Researcher: The target is RelE from Haloferula, the mRNA-degrading toxin of a RelBE toxin-antitoxin pair. Its sequence, possibly one domain of the protein, is: MIFHETDVFTARIVELIDDESYSALQAVLVADPEAGDLIPRSKGLRKIRWMGSGRGKRGGIRVIYYLVHHEEIFMIYAYPKNREADLNQRHLQILRDLVEQHLNQ
The binder is a nanobody, and the starting sequence is: EVQLVESGGGVVQPGGSLRLSCVASRISLSLYSMAWYRQTPGNQRDWLATITKSGGTLYADSVKGRFTVSRDNAKNTVYLQMNSLRPEDTALYYCRDYSGSYWGQGTLVTVSS
Which part of the target matters here?

Modeller: A patch built from two stretches. One runs from Glu5 through Thr6, Asp7 and Val8 to Ala11 and Arg12; the other from His91 through Ile94, Leu95, Asp97, Leu98, Glu100 and Gln101 to His102. It mixes acids with greasy side chains. Everything here, poses and binding effects alike, is computed; no experiment has tested it. The starting nanobody has no pose the model trusts.

Researcher: The first design changes Ser54 to Arg and Gly56 to Val in CDR2, and Tyr98 to Thr in CDR3. Where does it land relative to the template, in this case the starting sequence?

Modeller: Below it, by prediction, so the template stays. Neither version gives a trustworthy pose, so the contacts can't say which mutation matters or why.

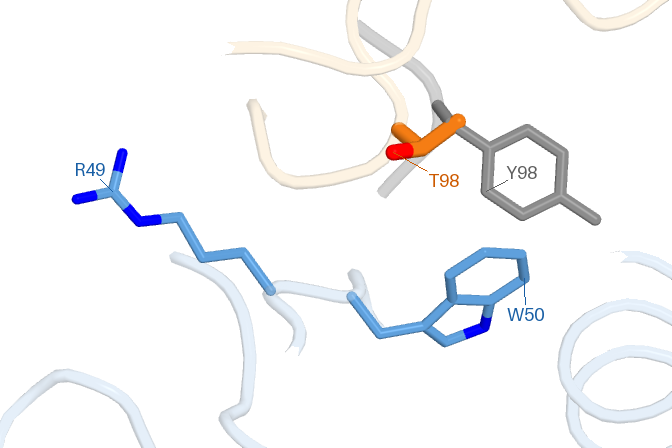
Tyr98 to Thr, with the old side chain in gray, the new one in orange and target residues Arg49 and Trp50 in blue; the old binder is laid onto the new pose. Here and below, any dashes link polar atoms that lie close in one sampled model; the text counts only contacts that most of the models share.

Researcher: Next, three CDR2 mutations on the starting sequence: Lys53 to Gln, Ser54 to Arg and Tyr59 to Trp. Do they make the association less stable?

Modeller: No, the model expects a more stable one, and all three enter the template. A reliable pose now appears. Binder Arg54 forms salt bridges with target Asp97 and Glu100, Gln53 hydrogen-bonds to the backbone of Asp97, and the backbone of Trp59 bonds to target Arg12. A positive side chain between two acids probably helps, but the three mutations can't be separated.

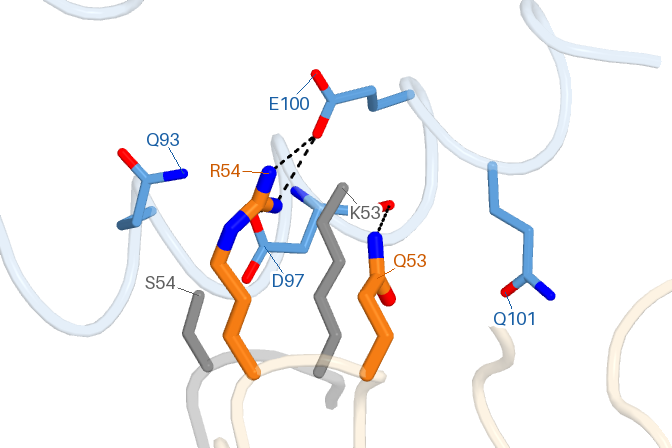
Ser54 to Arg and Lys53 to Gln, shown with target residues Gln93, Asp97, Glu100 and Gln101.

Researcher: On that template, Gly56 to Leu in CDR2 and Tyr98 to Pro in CDR3. Does this pair tend to improve or spoil binding?

Modeller: It tends to spoil it, and the predicted loss is large. The template is unchanged. Gly56 only grazes target Ile94, but Tyr98 lies against Thr6, Leu98 and His102 of the target. With both mutations the trusted pose disappears. Proline lacks tyrosine's broad aromatic surface, which may contribute, though leucine at 56 could share the blame.

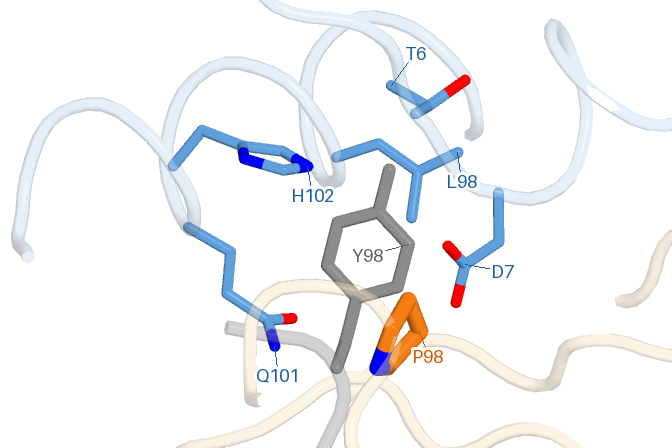
Tyr98 to Pro, shown with target residues Thr6, Asp7, Leu98, Gln101 and His102.

Researcher: Now CDR1: Tyr32 to Arg and Ser33 to Pro. Do they weaken or strengthen binding?

Modeller: They strengthen it, according to the model, and both join the template. Tyr32 rests on target Gln101, while Arg32 hardly reaches it. Ser33 hydrogen-bonds to Gln101; Pro33 gives that up and sits against target Leu98. Nonpolar proline plausibly suits leucine better than serine does. Gln53 also gains a hydrogen bond to Glu100. The two mutations remain unseparated.

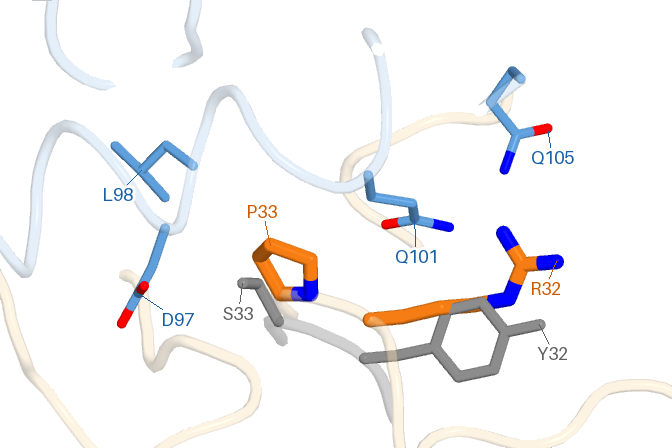
Ser33 to Pro and Tyr32 to Arg, shown with target residues Asp97, Leu98, Gln101 and Gln105.

Researcher: Then Leu58 to Met in CDR2 with Ser99 to Val in CDR3. Would they help or hurt?

Modeller: Hurt, badly, in the prediction; the template stands. Met58 keeps Leu58's contacts with target Val8 and Ile94 and adds Tyr77 and Leu95, so a longer contact list isn't a better interface. Val99 touches Gln101 and Gln105 but, being nonpolar, can't keep Ser99's side-chain hydrogen bond to Gln101. Framework Tyr37 also loses its packing against target Asp7. Which mutation costs more is unknown.

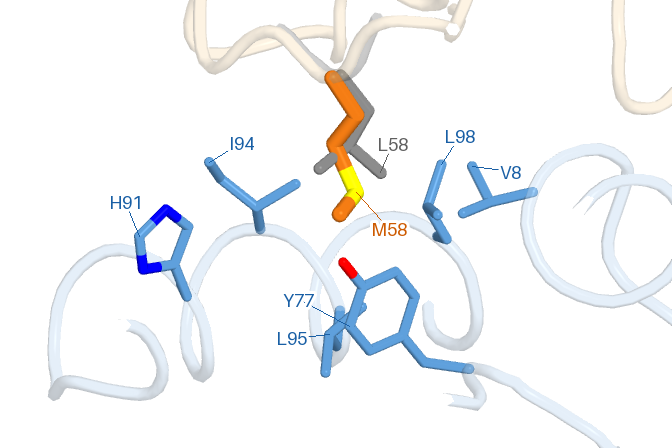
Leu58 to Met, shown with target residues Val8, Tyr77, His91, Ile94, Leu95 and Leu98.

Researcher: Pro33 to Thr with Arg54 to His. Would one anticipate weaker binding than the template's?

Modeller: Yes, weaker binding is anticipated, and the template keeps Pro33 and Arg54. Thr33 trades the contact with target Leu98 for hydrogen bonds to Gln101. His54 still reaches Asp97 but loses the salt bridges to Asp97 and Glu100, and Gln53 drops its bonds to the same two residues. Histidine is usually mostly uncharged, so it probably answers these acids less well than arginine.

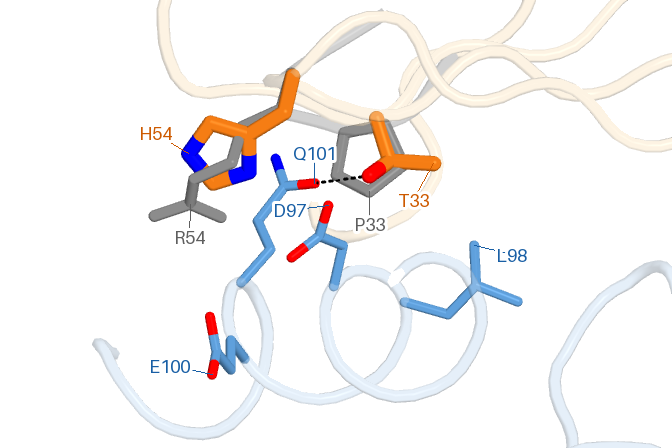
Pro33 to Thr and Arg54 to His, shown with target residues Asp97, Leu98, Glu100 and Gln101.

Researcher: A single mutation: Tyr98 to Asp in CDR3, near target Asp7. Where does it land?

Modeller: Well above the template in the model's ranking, and it is carried forward. Tyr98 packs on target Thr6, Asp7 and Leu98. Asp98 gives up Thr6 and Leu98 but, like tyrosine, hydrogen-bonds to the backbone of Asp7. Its charge sits close to Asp7's, which looks unfavorable. However, Ser99 now bonds to the backbone of Glu5 and, through its own backbone, to Asp7, while Arg96 packs on Asp7. Those gains probably outweigh the like charges and the lost salt bridge between binder Asp61 and target Arg12.

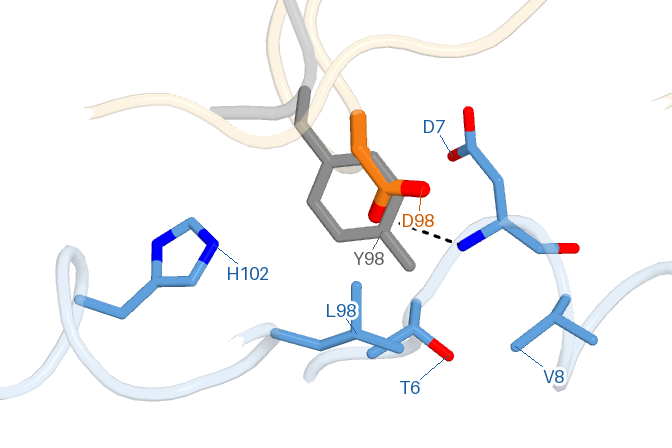
Tyr98 to Asp, shown with target residues Thr6, Asp7, Val8, Leu98 and His102.

Researcher: Arg32 to Thr, Asp98 back to Tyr, and Ser99 to His. Is the association less stable?

Modeller: Yes, much less stable by prediction, so the template holds. Tyr98 again packs on target Thr6 and Leu98, without the hydrogen bond to Asp7's backbone. His99 merely grazes Gln101 and His102, losing Ser99's bonds to Glu5 and Asp7. Arg32 had little contact to lose. The previous comparison already favors aspartate over tyrosine at 98; the share due to His99 is unclear.

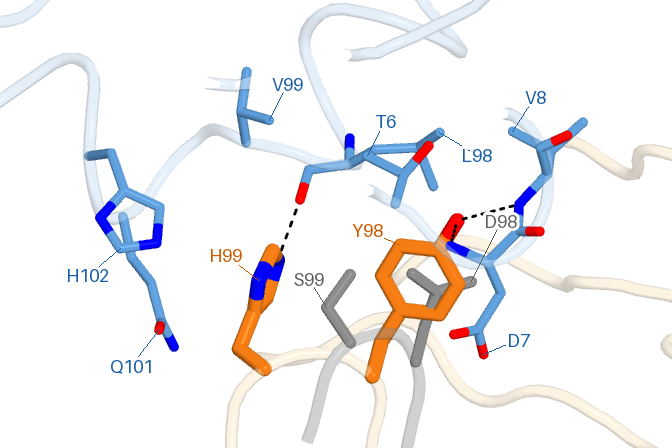
Asp98 to Tyr and Ser99 to His, shown with target residues Thr6, Asp7, Val8, Leu98, Val99, Gln101 and His102.

Researcher: Arg32 to Thr, Arg54 to Ala and Leu58 to Phe: improve or spoil?

Modeller: Spoil, by a wide predicted margin; none is kept. The pose is no longer dependable, so the new contacts can't be read. In the template, Arg54 bridges target Asp97 and Glu100, and Leu58 packs on Val8 and Ile94. Uncharged alanine can't make those salt bridges, a likely part of the loss, but the bulkier Phe58 may matter too.

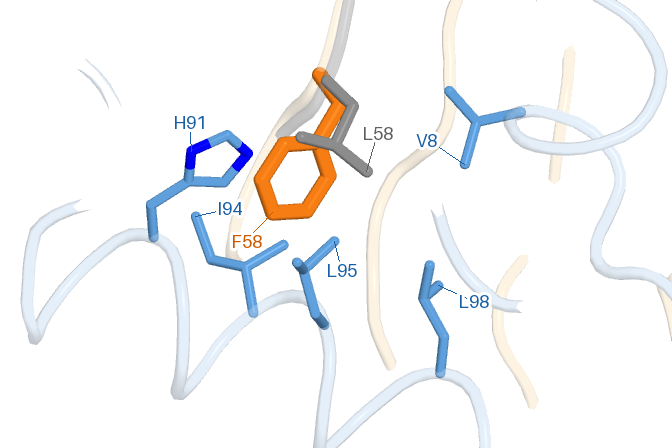
Leu58 to Phe, with the variant laid onto the earlier design's pose, shown with target residues Val8, His91, Ile94, Leu95 and Leu98.

Researcher: Pro33 to Ser, Thr52 to Ser and Arg96 to Tyr, one in each CDR. Weaker or stronger?

Modeller: Far weaker, the model says, and the template is untouched. Ser33 hydrogen-bonds to target Gln101 but leaves Leu98; Ser52 bonds to Asp97 and also leaves Leu98. Tyr96 still packs on Asp7, but a neutral side chain can't maintain Arg96's salt bridge there, a plausible cost. Asp98 also loses its bond to Asp7's backbone. The three effects can't be divided.

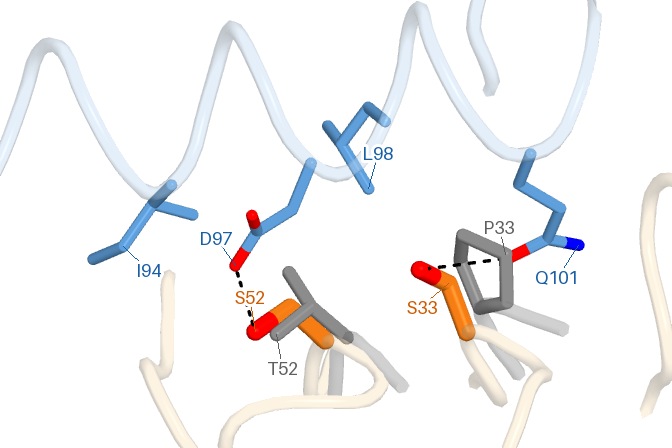
Thr52 to Ser and Pro33 to Ser, shown with target residues Ile94, Asp97, Leu98 and Gln101.

Researcher: Thr57 to Ile in CDR2 and binder Asp97 to Ile in CDR3. Help or hurt?

Modeller: Neither, really: predicted binding is about the same, and the template stays as it is. Residue 57 only skims target Ile94, and binder residue 97 only skims target Asp7, before and after. Side chains this peripheral probably have little influence, although Arg96 does lose its packing on Asp7.

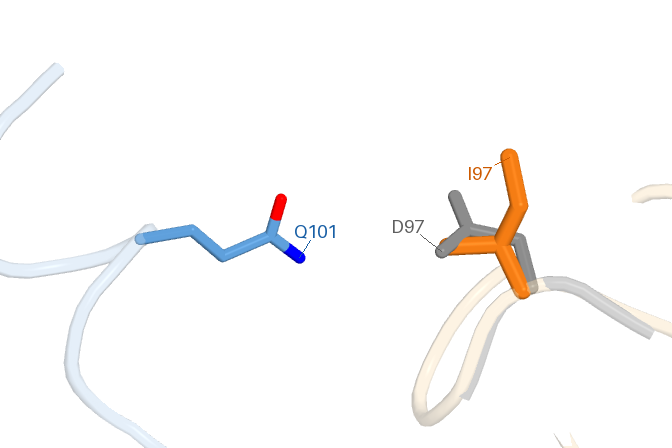
Binder Asp97 to Ile, shown with target residue Gln101.

Researcher: Arg32 to Asp, Leu58 to Phe and Asp98 to Glu. Would one anticipate weaker binding?

Modeller: Yes, much weaker, and the template remains. No reliable pose survives. Glutamate keeps the charge of Asp98 but is longer, so it may not fit the same close contact with target Asp7. Phe58 and Asp32 are equally open suspects.

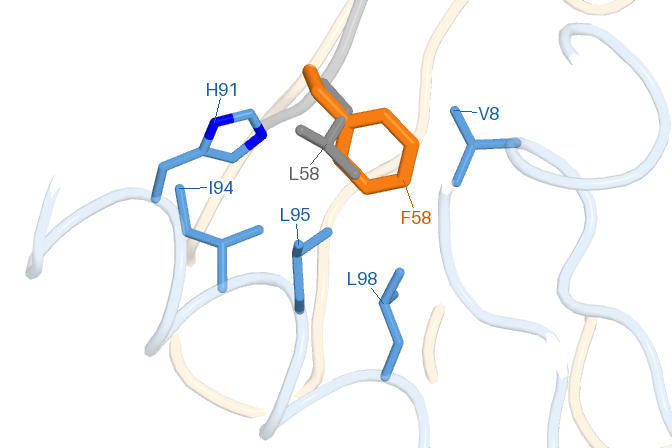
Leu58 to Phe, with the variant laid onto the earlier design's pose, shown with target residues Val8, His91, Ile94, Leu95 and Leu98.

Researcher: Arg54 to Ser with Leu58 to Ile, both in CDR2. Above or below the template?

Modeller: Far below, in the prediction; neither is adopted. Ser54 keeps a hydrogen bond to target Asp97 but, lacking charge, loses the salt bridges to Asp97 and Glu100. Ile58 still packs on Val8 and Ile94. Elsewhere, Trp47 leaves Asp7 and Gln53 loses Glu100. This pair alone can't apportion the damage.

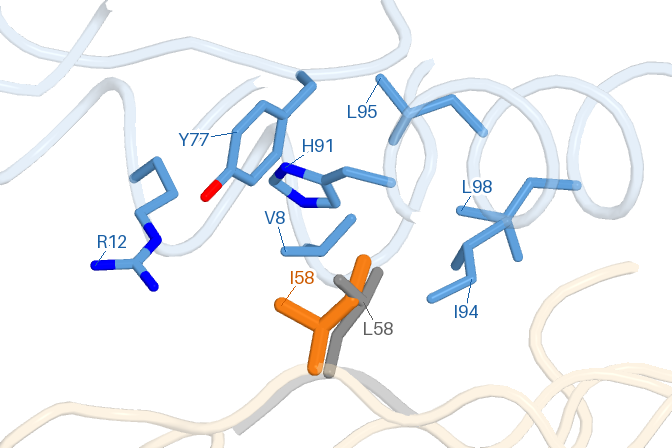
Leu58 to Ile, shown with target residues Val8, Arg12, Tyr77, His91, Ile94, Leu95 and Leu98.

Researcher: And Arg54 to Ser by itself? Is the association less stable?

Modeller: Yes, less stable by prediction, though the drop is smaller than for the pair. Arg54 stays. The salt bridges go, as does Gln53's bond to target Glu100, so arginine's charge probably matters. The comparison also suggests that Ile58 adds harm of its own, which its unchanged contacts don't explain.

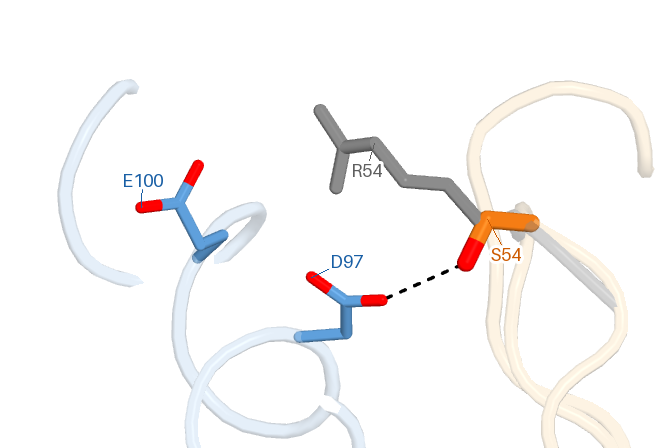
Arg54 to Ser, shown with target residues Asp97 and Glu100.

Researcher: Thr52 to Asn alone: improve or spoil?

Modeller: It tends to spoil predicted binding, so Thr52 stays. Asn52 gains a hydrogen bond to the backbone of target Ile94 and keeps Asp97, but loses Leu98. Asparagine's more polar side chain is probably a poorer partner for that leucine.

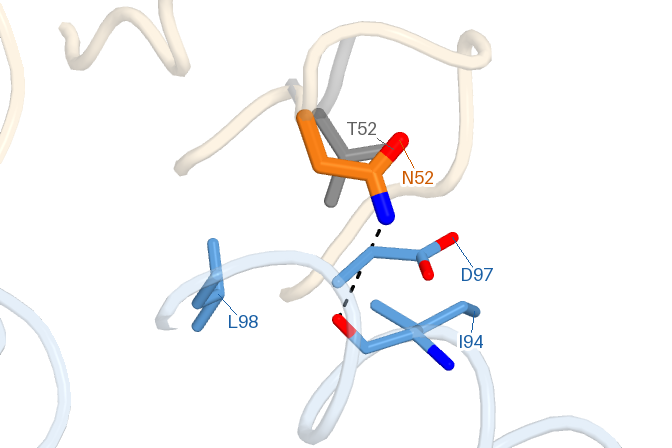
Thr52 to Asn, shown with target residues Ile94, Asp97 and Leu98.

Researcher: Pro33 to Tyr, Arg54 to Lys and Arg96 to Glu. Weaken or strengthen?

Modeller: Weaken, severely, by prediction; the template is retained. The dependable pose is gone. Arg96 makes a salt bridge with target Asp7, and glutamate would put a negative charge there instead, a likely source of repulsion. Lys54 keeps a positive charge, but its effect is hidden among the three.

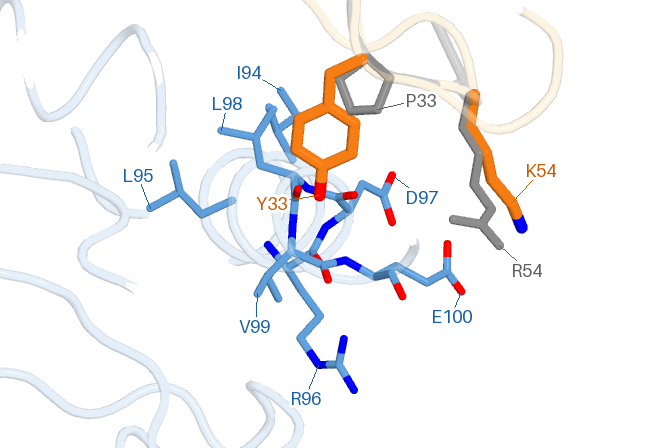
Pro33 to Tyr and Arg54 to Lys, with the variant laid onto the earlier design's pose, shown with target residues Ile94, Leu95, Arg96, Asp97, Leu98, Val99 and Glu100.

Researcher: Pro33 to Asn, Thr50 to Lys and Trp59 to Asp. Help or hurt?

Modeller: Hurt, and heavily, in the model's view; all three are dropped. Again no pose can be trusted. Pro33 rests on target Leu98 and Gln101, Thr50 sits at the edge near Asp7 and Leu98, and Trp59 bonds to Arg12 through its backbone. Polar Asn33 probably suits Leu98 less well, but the contacts can't identify the main culprit.

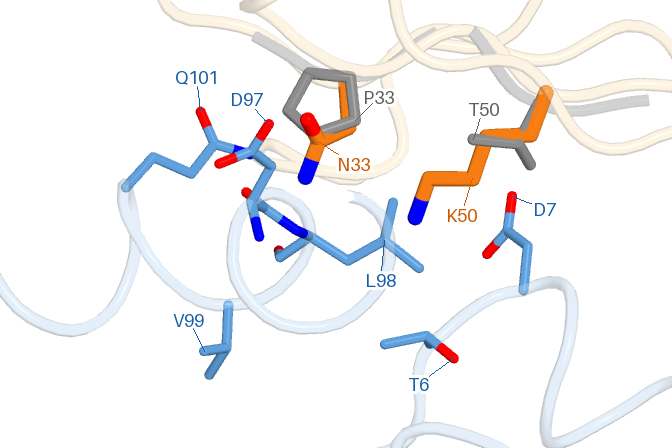
Pro33 to Asn and Thr50 to Lys, with the variant laid onto the earlier design's pose, shown with target residues Thr6, Asp7, Asp97, Leu98, Val99 and Gln101.

Researcher: Asp98 to Lys and Ser99 to Asn, in CDR3. Would binding be weaker than the template's?

Modeller: Yes, far weaker binding is anticipated, and the template is kept. Lys98 does form a salt bridge with target Asp7, and Asp61 regains one with Arg12. But Asn99 turns to Gln101 and Gln105, abandoning Ser99's bonds to Glu5 and Asp7, and Arg96 no longer packs on Asp7. Losing that network probably costs more than the new charge pairs return.

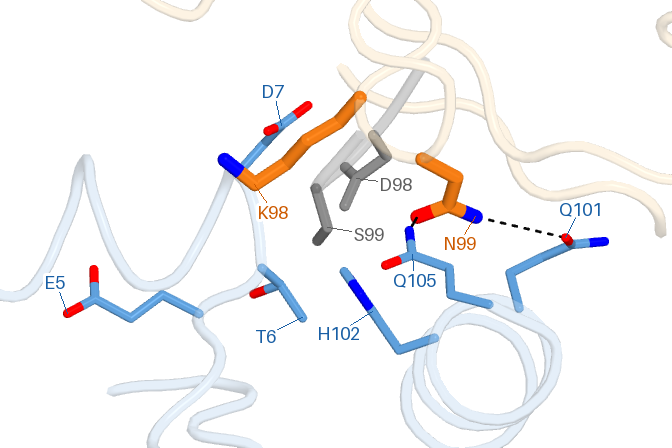
Asp98 to Lys and Ser99 to Asn, shown with target residues Glu5, Thr6, Asp7, Gln101, His102 and Gln105.

Researcher: Which design stands best overall?

Modeller: The template with Arg32, Pro33, Gln53, Arg54, Trp59 and Asp98, predicted to be far better than the start and with a confident modelled interface. Its sequence is: EVQLVESGGGVVQPGGSLRLSCVASRISLSLRPMAWYRQTPGNQRDWLATITQRGGTLWADSVKGRFTVSRDNAKNTVYLQMNSLRPEDTALYYCRDDSGSYWGQGTLVTVSS

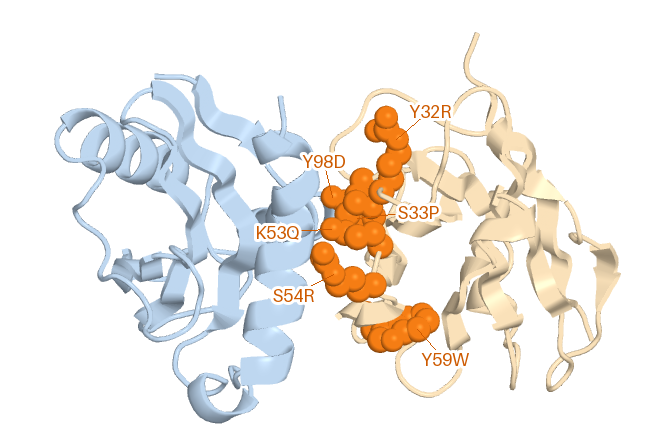
The whole complex, target in pale blue and binder in pale orange, with the side chains that differ from the start as orange spheres.

Researcher: So what does this target want from a binder?

Modeller: The predictions favor positive charge facing its acids: Arg54 toward Asp97 and Glu100, and Arg96 toward Asp7. Only serine is tested alone at 54; the changes at 96 always come with others. At 52, threonine, which touches both Asp97 and Leu98, is favored over asparagine. Leu58 fits the greasy spot at Val8 and Ile94; methionine, phenylalanine and isoleucine all appear in losing designs, never alone. Pro33 against Leu98 looks useful, with the same caveat, and Gln53 and Trp59 arrive alongside Arg54, so their own worth is unproven.

In CDR3, a short acid at 98 beside a small, hydrogen-bonding Ser99 is favored. Asp98 beats tyrosine directly, despite lying near Asp7. What to avoid is stripping charge from 54, putting an acid at 96, or trading the Ser99 network for a single new salt bridge. Positions 57 and 97 of the binder seem tolerant, at least of isoleucine.